# A Helical Minibinder Against an Lrp/AsnC Family Regulator

The starting design is a 66-residue minibinder that lays two helices against an Lrp/AsnC family transcriptional regulator from Alphaproteobacteria. All structures and binding effects described here come from computation, not measurement.

Target sequence: MSSGNSREKRSLDRTDRSILALLQQDARLTNKEIARLVNLSPTPCLRRIGLLEEAGYVSRYKAVLDPAKLGFSIFAFLSLKRSRESSQADVARRIMEIPEVLSCHVVSGEFDLMAEVVARDMDDYARITLDHIAKMPGIYDLRSTFSIKALKVDGLLPIAREAGDAQG

Starting binder sequence: NEELEELEIKYRIVKQFLKDFQRWMMRAVAEGLLSEEEFEKLYKSLMRFYEEYKRIKKELEEMEKQ

Co-folded model of the target and the binder:
Amino acid sequence: MSSGNSREKRSLDRTDRSILALLQQDARLTNKEIARLVNLSPTPCLRRIGLLEEAGYVSRYKAVLDPAKLGFSIFAFLSLKRSRESSQADVARRIMEIPEVLSCHVVSGEFDLMAEVVARDMDDYARITLDHIAKMPGIYDLRSTFSIKALKVDGLLPIAREAGDAQG
Amino acid sequence: NEELEELEIKYRIVKQFLKDFQRWMMRAVAEGLLSEEEFEKLYKSLMRFYEEYKRIKKELEEMEKQ
Repeated sequence: MSSGNSREKRSLDRTDRSILALLQQDARLTNKEIARLVNLSPTPCLRRIGLLEEAGYVSRYKAVLDPAKLGFSIFAFLSLKRSRESSQADVARRIMEIPEVLSCHVVSGEFDLMAEVVARDMDDYARITLDHIAKMPGIYDLRSTFSIKALKVDGLLPIAREAGDAQG
Repeated sequence: NEELEELEIKYRIVKQFLKDFQRWMMRAVAEGLLSEEEFEKLYKSLMRFYEEYKRIKKELEEMEKQ
């Protein structure tokens, strides 16, 4: 199970960065299509993709869904303040177990946690917040900031530009 | 008193929820995001939560006088 060898990780080269950029843009691309786009034959391309996955540069694959089309009309940033005597780990764990909580961060500032919450409507949102979260042990304050209109979500990581877009 | 503290927390959270809800609704109207039907439904929900707030506020006031 454990590796006894320290393996020197090589830095990402230009081809690795191109593969990662393509995967971010469209993970449905086949290995053959990626190989063509980065000027490799399929076997070395597949090997590079596997190494990037093994090294953890690709953490997982998932589809990005449209919440509004699926009936989630409410998107909110929920700020949580826990009571001083409460355990942050316990509060965070309970929040992370809620299916409608899409993310949860320990944050700096006045509040302790910030979560992204989806709900079908405001009554559903109140069920999640007032009827569930607010009744948890250790919750001192909740504040909702609602997203009125999403301008940019699920942005791609900026992968370093290659110095090869000039001549030949 | 444990009962008073729990009621104070509940009051604070419901009061803040109403502020957040009202702010959201005002902004959604300003952005043209609500139909008349949607607005009516939201207004009914807001009034229900406002009644709950009033009930909690009165209960807290009664306990604080003791």

The site combines a target helix, running from M122 to A134, with a strand and loop spanning Y140 to K149. The binder's first helix makes most of the contacts: R12, Q16 and D20 follow the strand, while I13, F17, F21 and W24 meet largely nonpolar surface. Binder residues R27, E31 and L33 gather around target I148. From the second helix, K41, S45 and R48 engage the target's acidic D121 and D123, and F49 rests against the target helix.

## 1. W24→V

W24→V, in the first helix, is predicted to weaken binding greatly. The tryptophan spans a hydrophobic patch formed by target I74, M122, F146 and I148, whereas the valine mutant cannot be placed reliably on the target. Valine is probably too small to bridge these residues. The starting design remains the current lead.

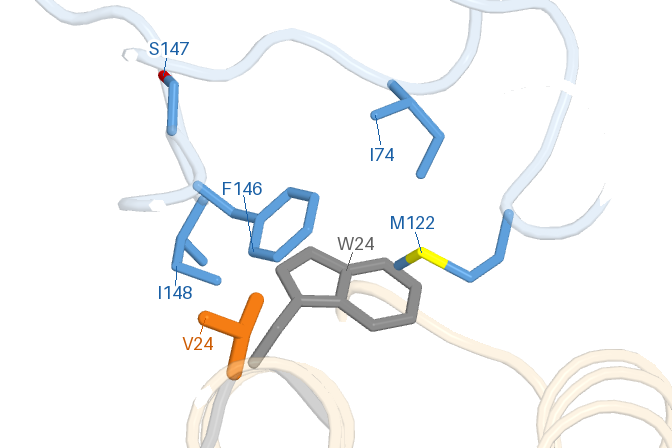
W24→V overlaid on the earlier pose beside target I74, M122, F146 and I148, with the old side chain gray, the new one orange and target residues blue. Here and below, any dashes link polar atoms that lie close in one sampled model; the description keeps to bonds found in a majority of the models.

## 2. R48→S

With R48→S in the second helix, predicted binding is essentially unchanged. Arginine forms a salt bridge with target D123, and serine makes no lasting contact in its place. The ion pair seems to add little, as is common where water competes for charged groups. The substitution is not kept.

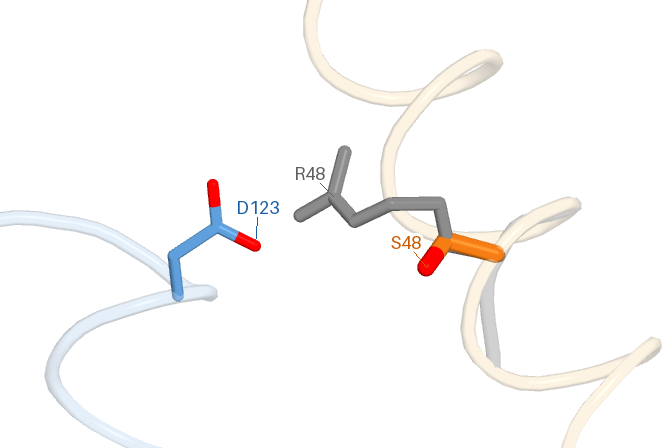
R48→S beside target D123.

## 3. F17→K

The F17→K mutant scores far below the current lead. From the first helix, phenylalanine lies against target M122, Y125, A126 and L130; with lysine, no dependable binding mode emerges. Burying a charge on this nonpolar surface would likely cost hydration energy with no partner to repay it.

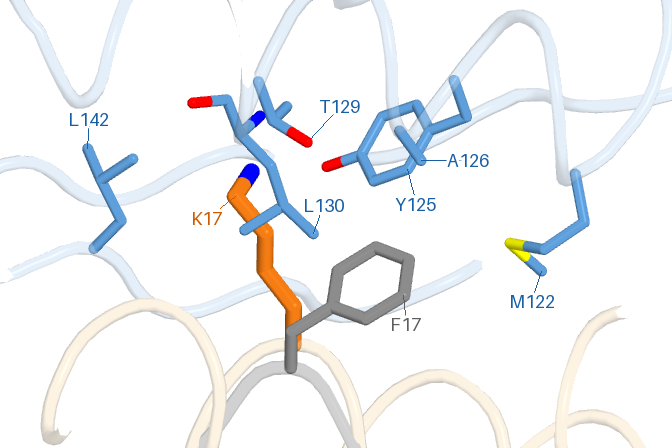
F17→K overlaid on the earlier pose, with target M122, Y125, A126 and L130.

## 4. F17→V

At the same position, F17→V is computed to be unfavorable. The mutant's placement is again uncertain, although the penalty is smaller than for lysine. Nonpolar character alone appears insufficient, perhaps because valine cannot cover the stretch from target M122 to L130 as the ring does. F17 stays.

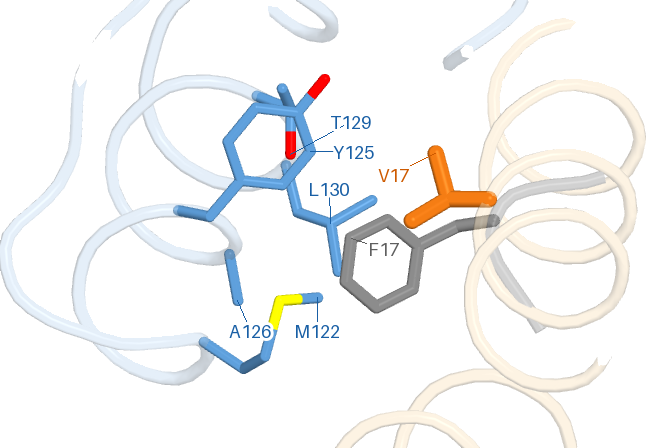
F17→V facing target M122, Y125, A126 and L130.

## 5. F17→I/D20→E

The double mutant F17→I/D20→E scores about level with the current lead. Of phenylalanine's partners, isoleucine retains only target L130. One turn along, aspartate's hydrogen bond to the target S144 backbone gives way to a glutamate contact with target F146.

Elsewhere, binder Q16 bonds to that S144 backbone and binder R12 pairs with target D141, while binder I13, W24 and E31 lose some packing. Gains along the strand may offset the lost nonpolar contact, but this mutant cannot separate the two substitutions. The pair is not adopted.

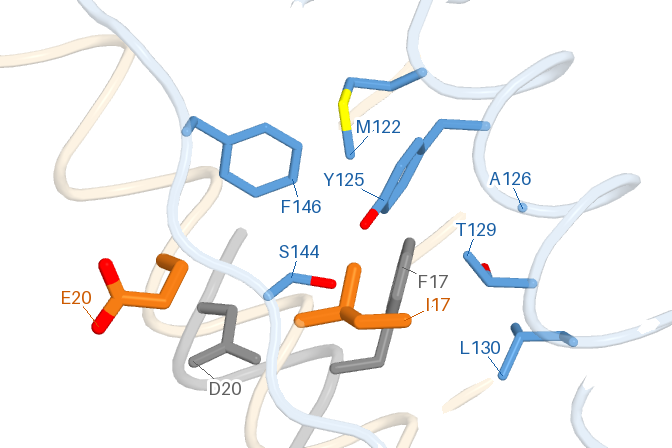
F17→I/D20→E with target M122, Y125, L130, S144 and F146.

## 6. D20→F/K41→R

D20→F/K41→R, with one substitution in each helix, is predicted to weaken binding. In the current lead, D20 bonds to the target S144 backbone and K41 forms a salt bridge with target D121. The mutant has no trustworthy bound geometry. Phenylalanine's side chain cannot make that hydrogen bond, and arginine keeps the charge but alters its shape, so either could contribute. Both are set aside.

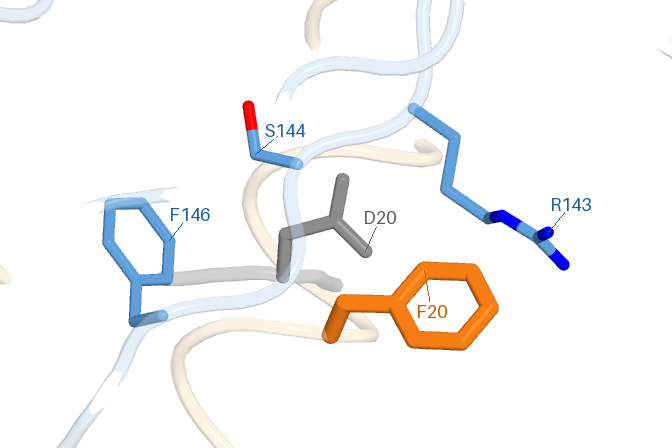
D20→F near target R143, S144 and F146.

## 7. L33→E

L33→E, in the loop between the binder's helices, is predicted to strengthen binding. Leucine touches target I148; glutamate keeps that contact and also reaches target K149. A negative charge near this lysine plausibly suits the edge of the site better than a hydrocarbon does. Although binder S45 loses its hydrogen bond to target D123, the mutant becomes the current lead.

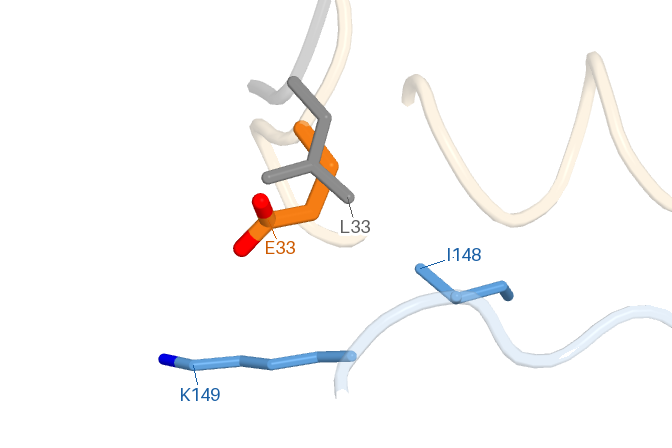
L33→E beside target I148 and K149.

## 8. D20→E

Made on its own, D20→E is computed to be favorable. The longer side chain gives up the target S144 backbone and lies against T145 and F146. Binder Q16 takes over the bond to S144, binder R12 gains a salt bridge with target D141, and binder F17 exchanges target A126 for F146.

The extra methylene may let the helix settle better along the strand. The result also suggests that F17→I cancels a benefit in mutant 5, though the backgrounds differ. The current lead now carries E20 and E33.

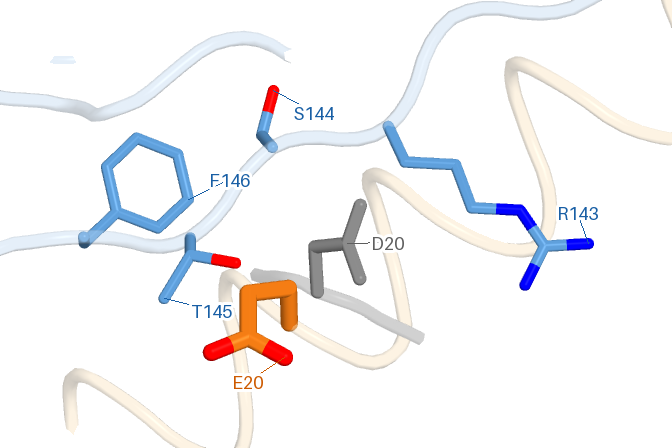
D20→E along target R143, S144, T145 and F146.

## 9. F17→Y/E33→F

F17→Y/E33→F scores far below the current lead. Tyrosine keeps contact with target Y125, L130 and F146, but trades packing against M122 for a hydrogen bond to its backbone. F33 touches target I148 as well as K149, without offering the lysine a negative charge, and binder E31 loses I148.

The contacts do not readily explain so large a drop. Burial of the hydroxyl and loss of the loop's charge are both possible causes, and neither substitution is kept.

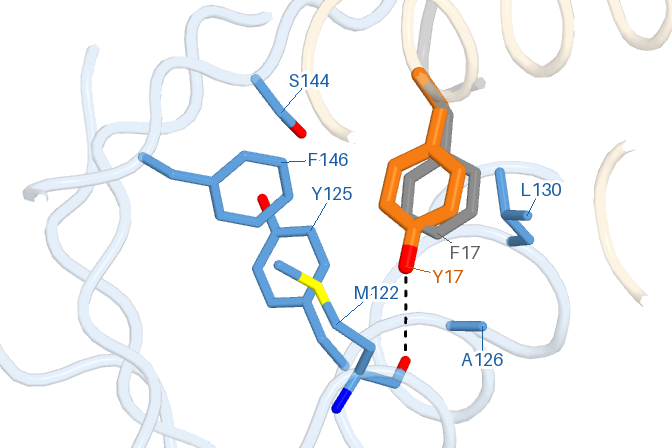
F17→Y among target M122, Y125, L130 and F146.

## 10. A28→D

A28→D, late in the first helix, is predicted to weaken binding. Alanine only grazes target I148, and aspartate finds no stable partner. Meanwhile, binder E31 loses target I148 and binder E33 loses target K149. Another carboxylate near these glutamates may disturb the turn, and aspartate also favors helices less than alanine does. A28 is retained.

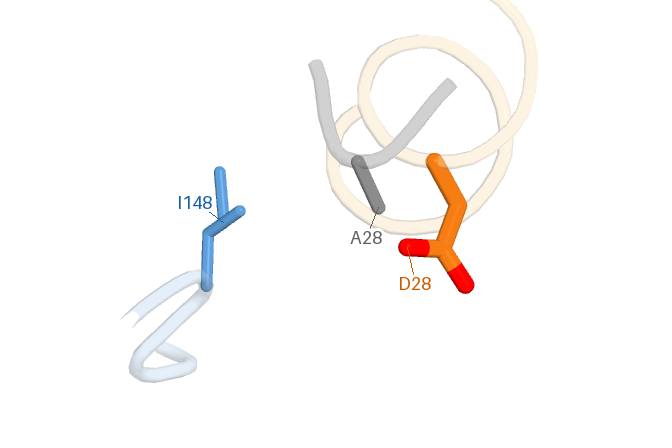
A28→D near target I148.

## 11. I13→V/F17→M

The first-helix pair I13→V/F17→M is computed to be unfavorable. Valine keeps target L142 and gains L130 but lacks isoleucine's contacts with A134 and D141. Methionine holds target M122, Y125 and L130 but misses F146. Binder F49 gains target M122 as binder W24 loses it, and binder E31 and S45 also shed contacts. These conservative changes seem together to loosen the fit, and the current lead stands.

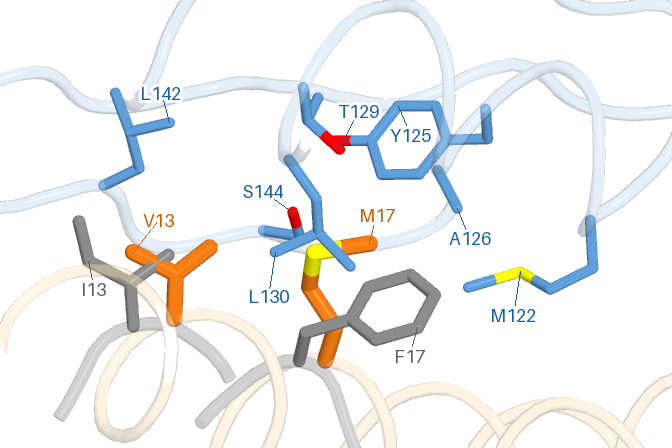
I13→V/F17→M with target M122, Y125, L130 and L142.

## 12. I13→S/A28→L

I13→S/A28→L is predicted to weaken binding sharply. Where isoleucine nestles against target A134, D141 and L142, serine merely brushes L130, D141 and L142. Leucine at 28 gains no persistent contact despite its size, and binder E31 and E33 disengage as they do with A28→D. Lost hydrophobic contact at 13 and a disturbed turn near 28 could both matter. Neither substitution goes forward.

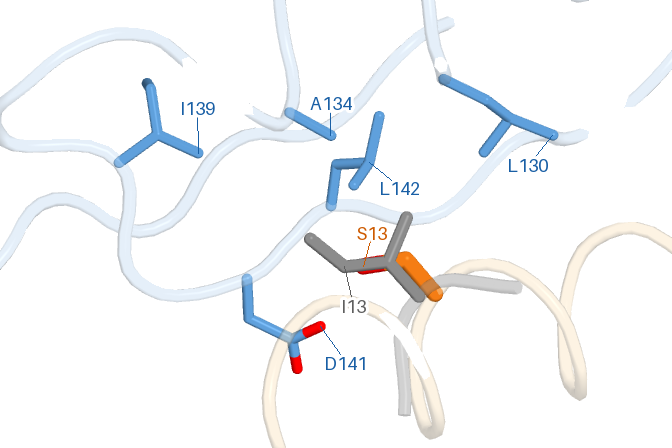
I13→S facing target L130, A134, D141 and L142.

## 13. E20→I/F21→V

The adjacent substitutions E20→I/F21→V are computed to be strongly unfavorable. In the current lead, E20 meets target T145 and F146, and F21 meets target M122; the mutant yields no convincing complex. Isoleucine removes a polar group beside the strand, and consecutive β-branched residues may strain the helix. Their separate costs are unknown, and the pair is dropped.

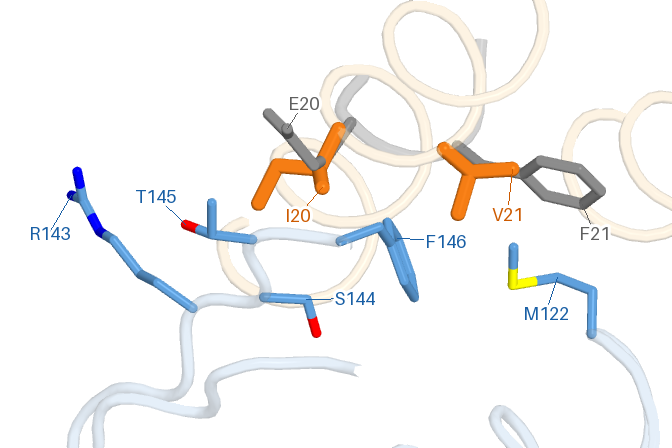
E20→I/F21→V overlaid on the earlier pose, with target M122, S144, T145 and F146.

## 14. I9→M/R12→H

Early in the first helix, I9→M/R12→H scores below the current lead. Methionine touches target Y140 just as isoleucine does. Histidine, however, keeps none of arginine's interactions: the hydrogen bond to the Y140 backbone, the salt bridge with target D141 and the packing against both. This points to the shorter, mostly neutral histidine as the likelier cause, without isolating it. The lead is unchanged.

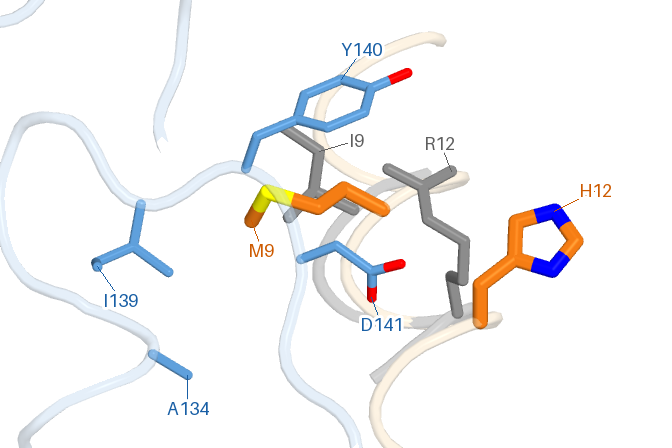
I9→M/R12→H near target A134, I139, Y140 and D141.

## 15. E20→N/E31→A

E20→N/E31→A is predicted to weaken binding. Asparagine keeps target F146, loses T145 and bonds to the S144 backbone as the original aspartate does. At the end of the first helix, alanine reduces glutamate's contact with target I148 to a glancing one. Regaining a backbone hydrogen bond evidently does not ensure a better prediction, and the pair is not retained.

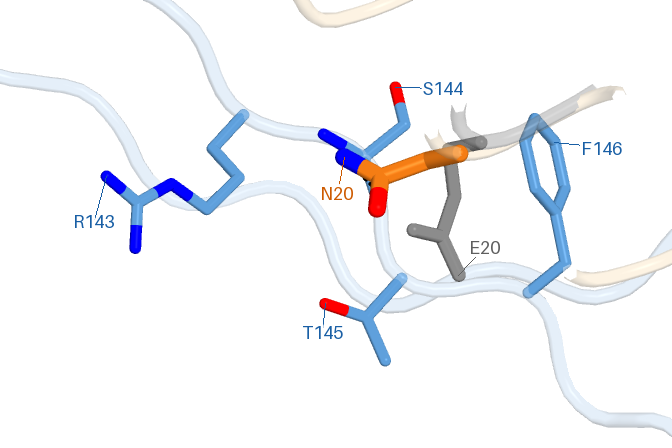
E20→N along target R143, S144, T145 and F146.

## 16. E31→A

E31→A alone leaves predicted binding about the same. Contact with target I148 again dwindles, so it seems dispensable at this position. By inference, the loss in mutant 15 comes mainly from E20→N, which removes both length and charge. The current lead keeps E31.

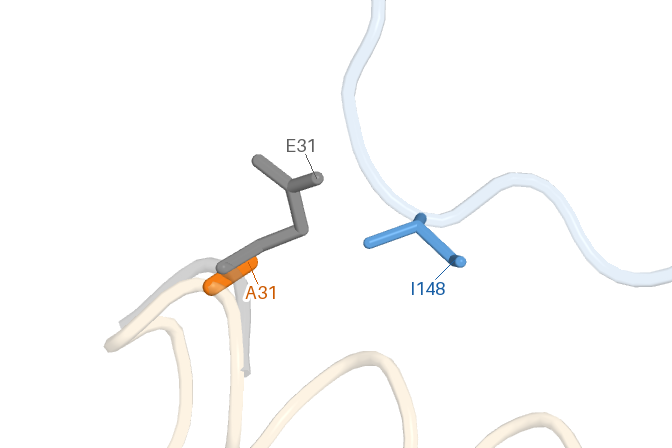
E31→A beside target I148.

## 17. I9→K/W24→F

I9→K/W24→F scores above the current lead. Lysine exchanges isoleucine's contact with target Y140 for hydrogen bonds to the backbones of A134 and I139, where carbonyls near the end of the target helix should suit an ammonium group. Phenylalanine covers target I74, M122, F146 and I148 as tryptophan does, though without its hydrogen bond to the S147 backbone. Binder K41 regains its salt bridge with target D121, while binder F49 leaves target L130.

The smaller ring apparently suffices where valine does not, but neither substitution can be credited alone. Both join the current lead.

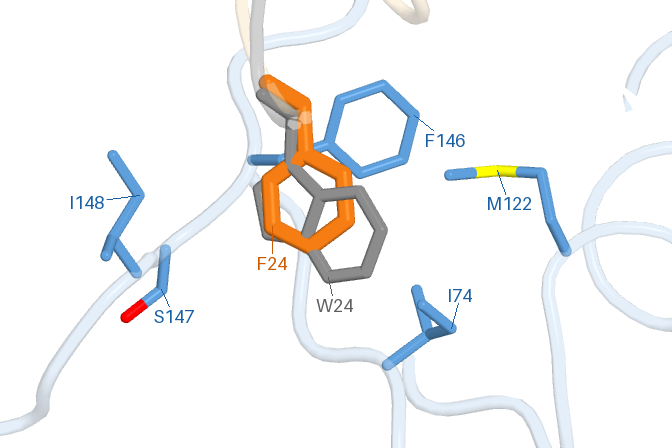
W24→F with target I74, M122, F146, S147 and I148.

## 18. F21→T/E52→R

F21→T/E52→R is computed to be favorable. Threonine preserves phenylalanine's contact with target M122. In the second helix, E52 has no regular partner, whereas arginine lies across target L130 and forms a salt bridge with D131. Binder F17 shifts from target M122 to A126, and binder F49 picks up M122.

Reversing the charge near D131 is a plausible source of the gain, although a smaller residue at 21 may also help its neighbors repack. Both substitutions are carried forward.

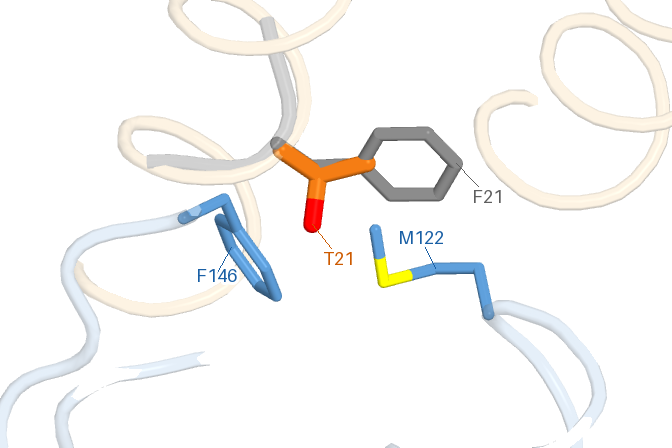
F21→T near target M122 and F146.

## The final design and what the target wants

Mutant 18 is the best design overall, carrying I9→K/D20→E/F21→T/W24→F/L33→E/E52→R. It scores far above the starting design, and its interface is predicted with confidence. In this model, binder E33 forms a salt bridge with target K149, and binder E20 lies against target R143 and S144, bonding to the latter's backbone.

Final binder sequence: NEELEELEKKYRIVKQFLKETQRFMMRAVAEGELSEEEFEKLYKSLMRFYERYKRIKKELEEMEKQ

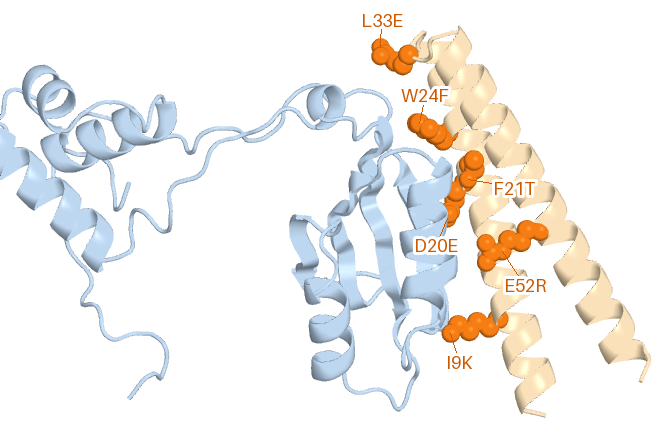
The final complex, with the target pale blue, the binder pale orange and side chains that differ from the start as orange spheres.

The predictions favor a hydrophobic ridge at binder positions 13, 17 and 24. Phenylalanine fares best at 17, against the target helix, and an aromatic ring suits 24, over target I74, M122, F146 and I148. Isoleucine appears preferable at 13, while 21 can accommodate threonine, though both conclusions rest on double mutants.

Around this ridge, the predictions favor long, charged side chains. Glutamate at 20, beside the strand, and at 33, beside target K149, each help as single substitutions. Paired changes support lysine at 9 for the target backbone, arginine at 12 for target Y140 and D141, and arginine at 52 for target D131. Binder E31 and R48 seem to matter little.

The models disfavor lysine at 17, valine at 17 or 24, and aspartate at 28. They also warn against judging a design by its polar contacts alone, since a salt bridge can vanish at little predicted cost and a new hydrogen bond can accompany weaker predicted binding.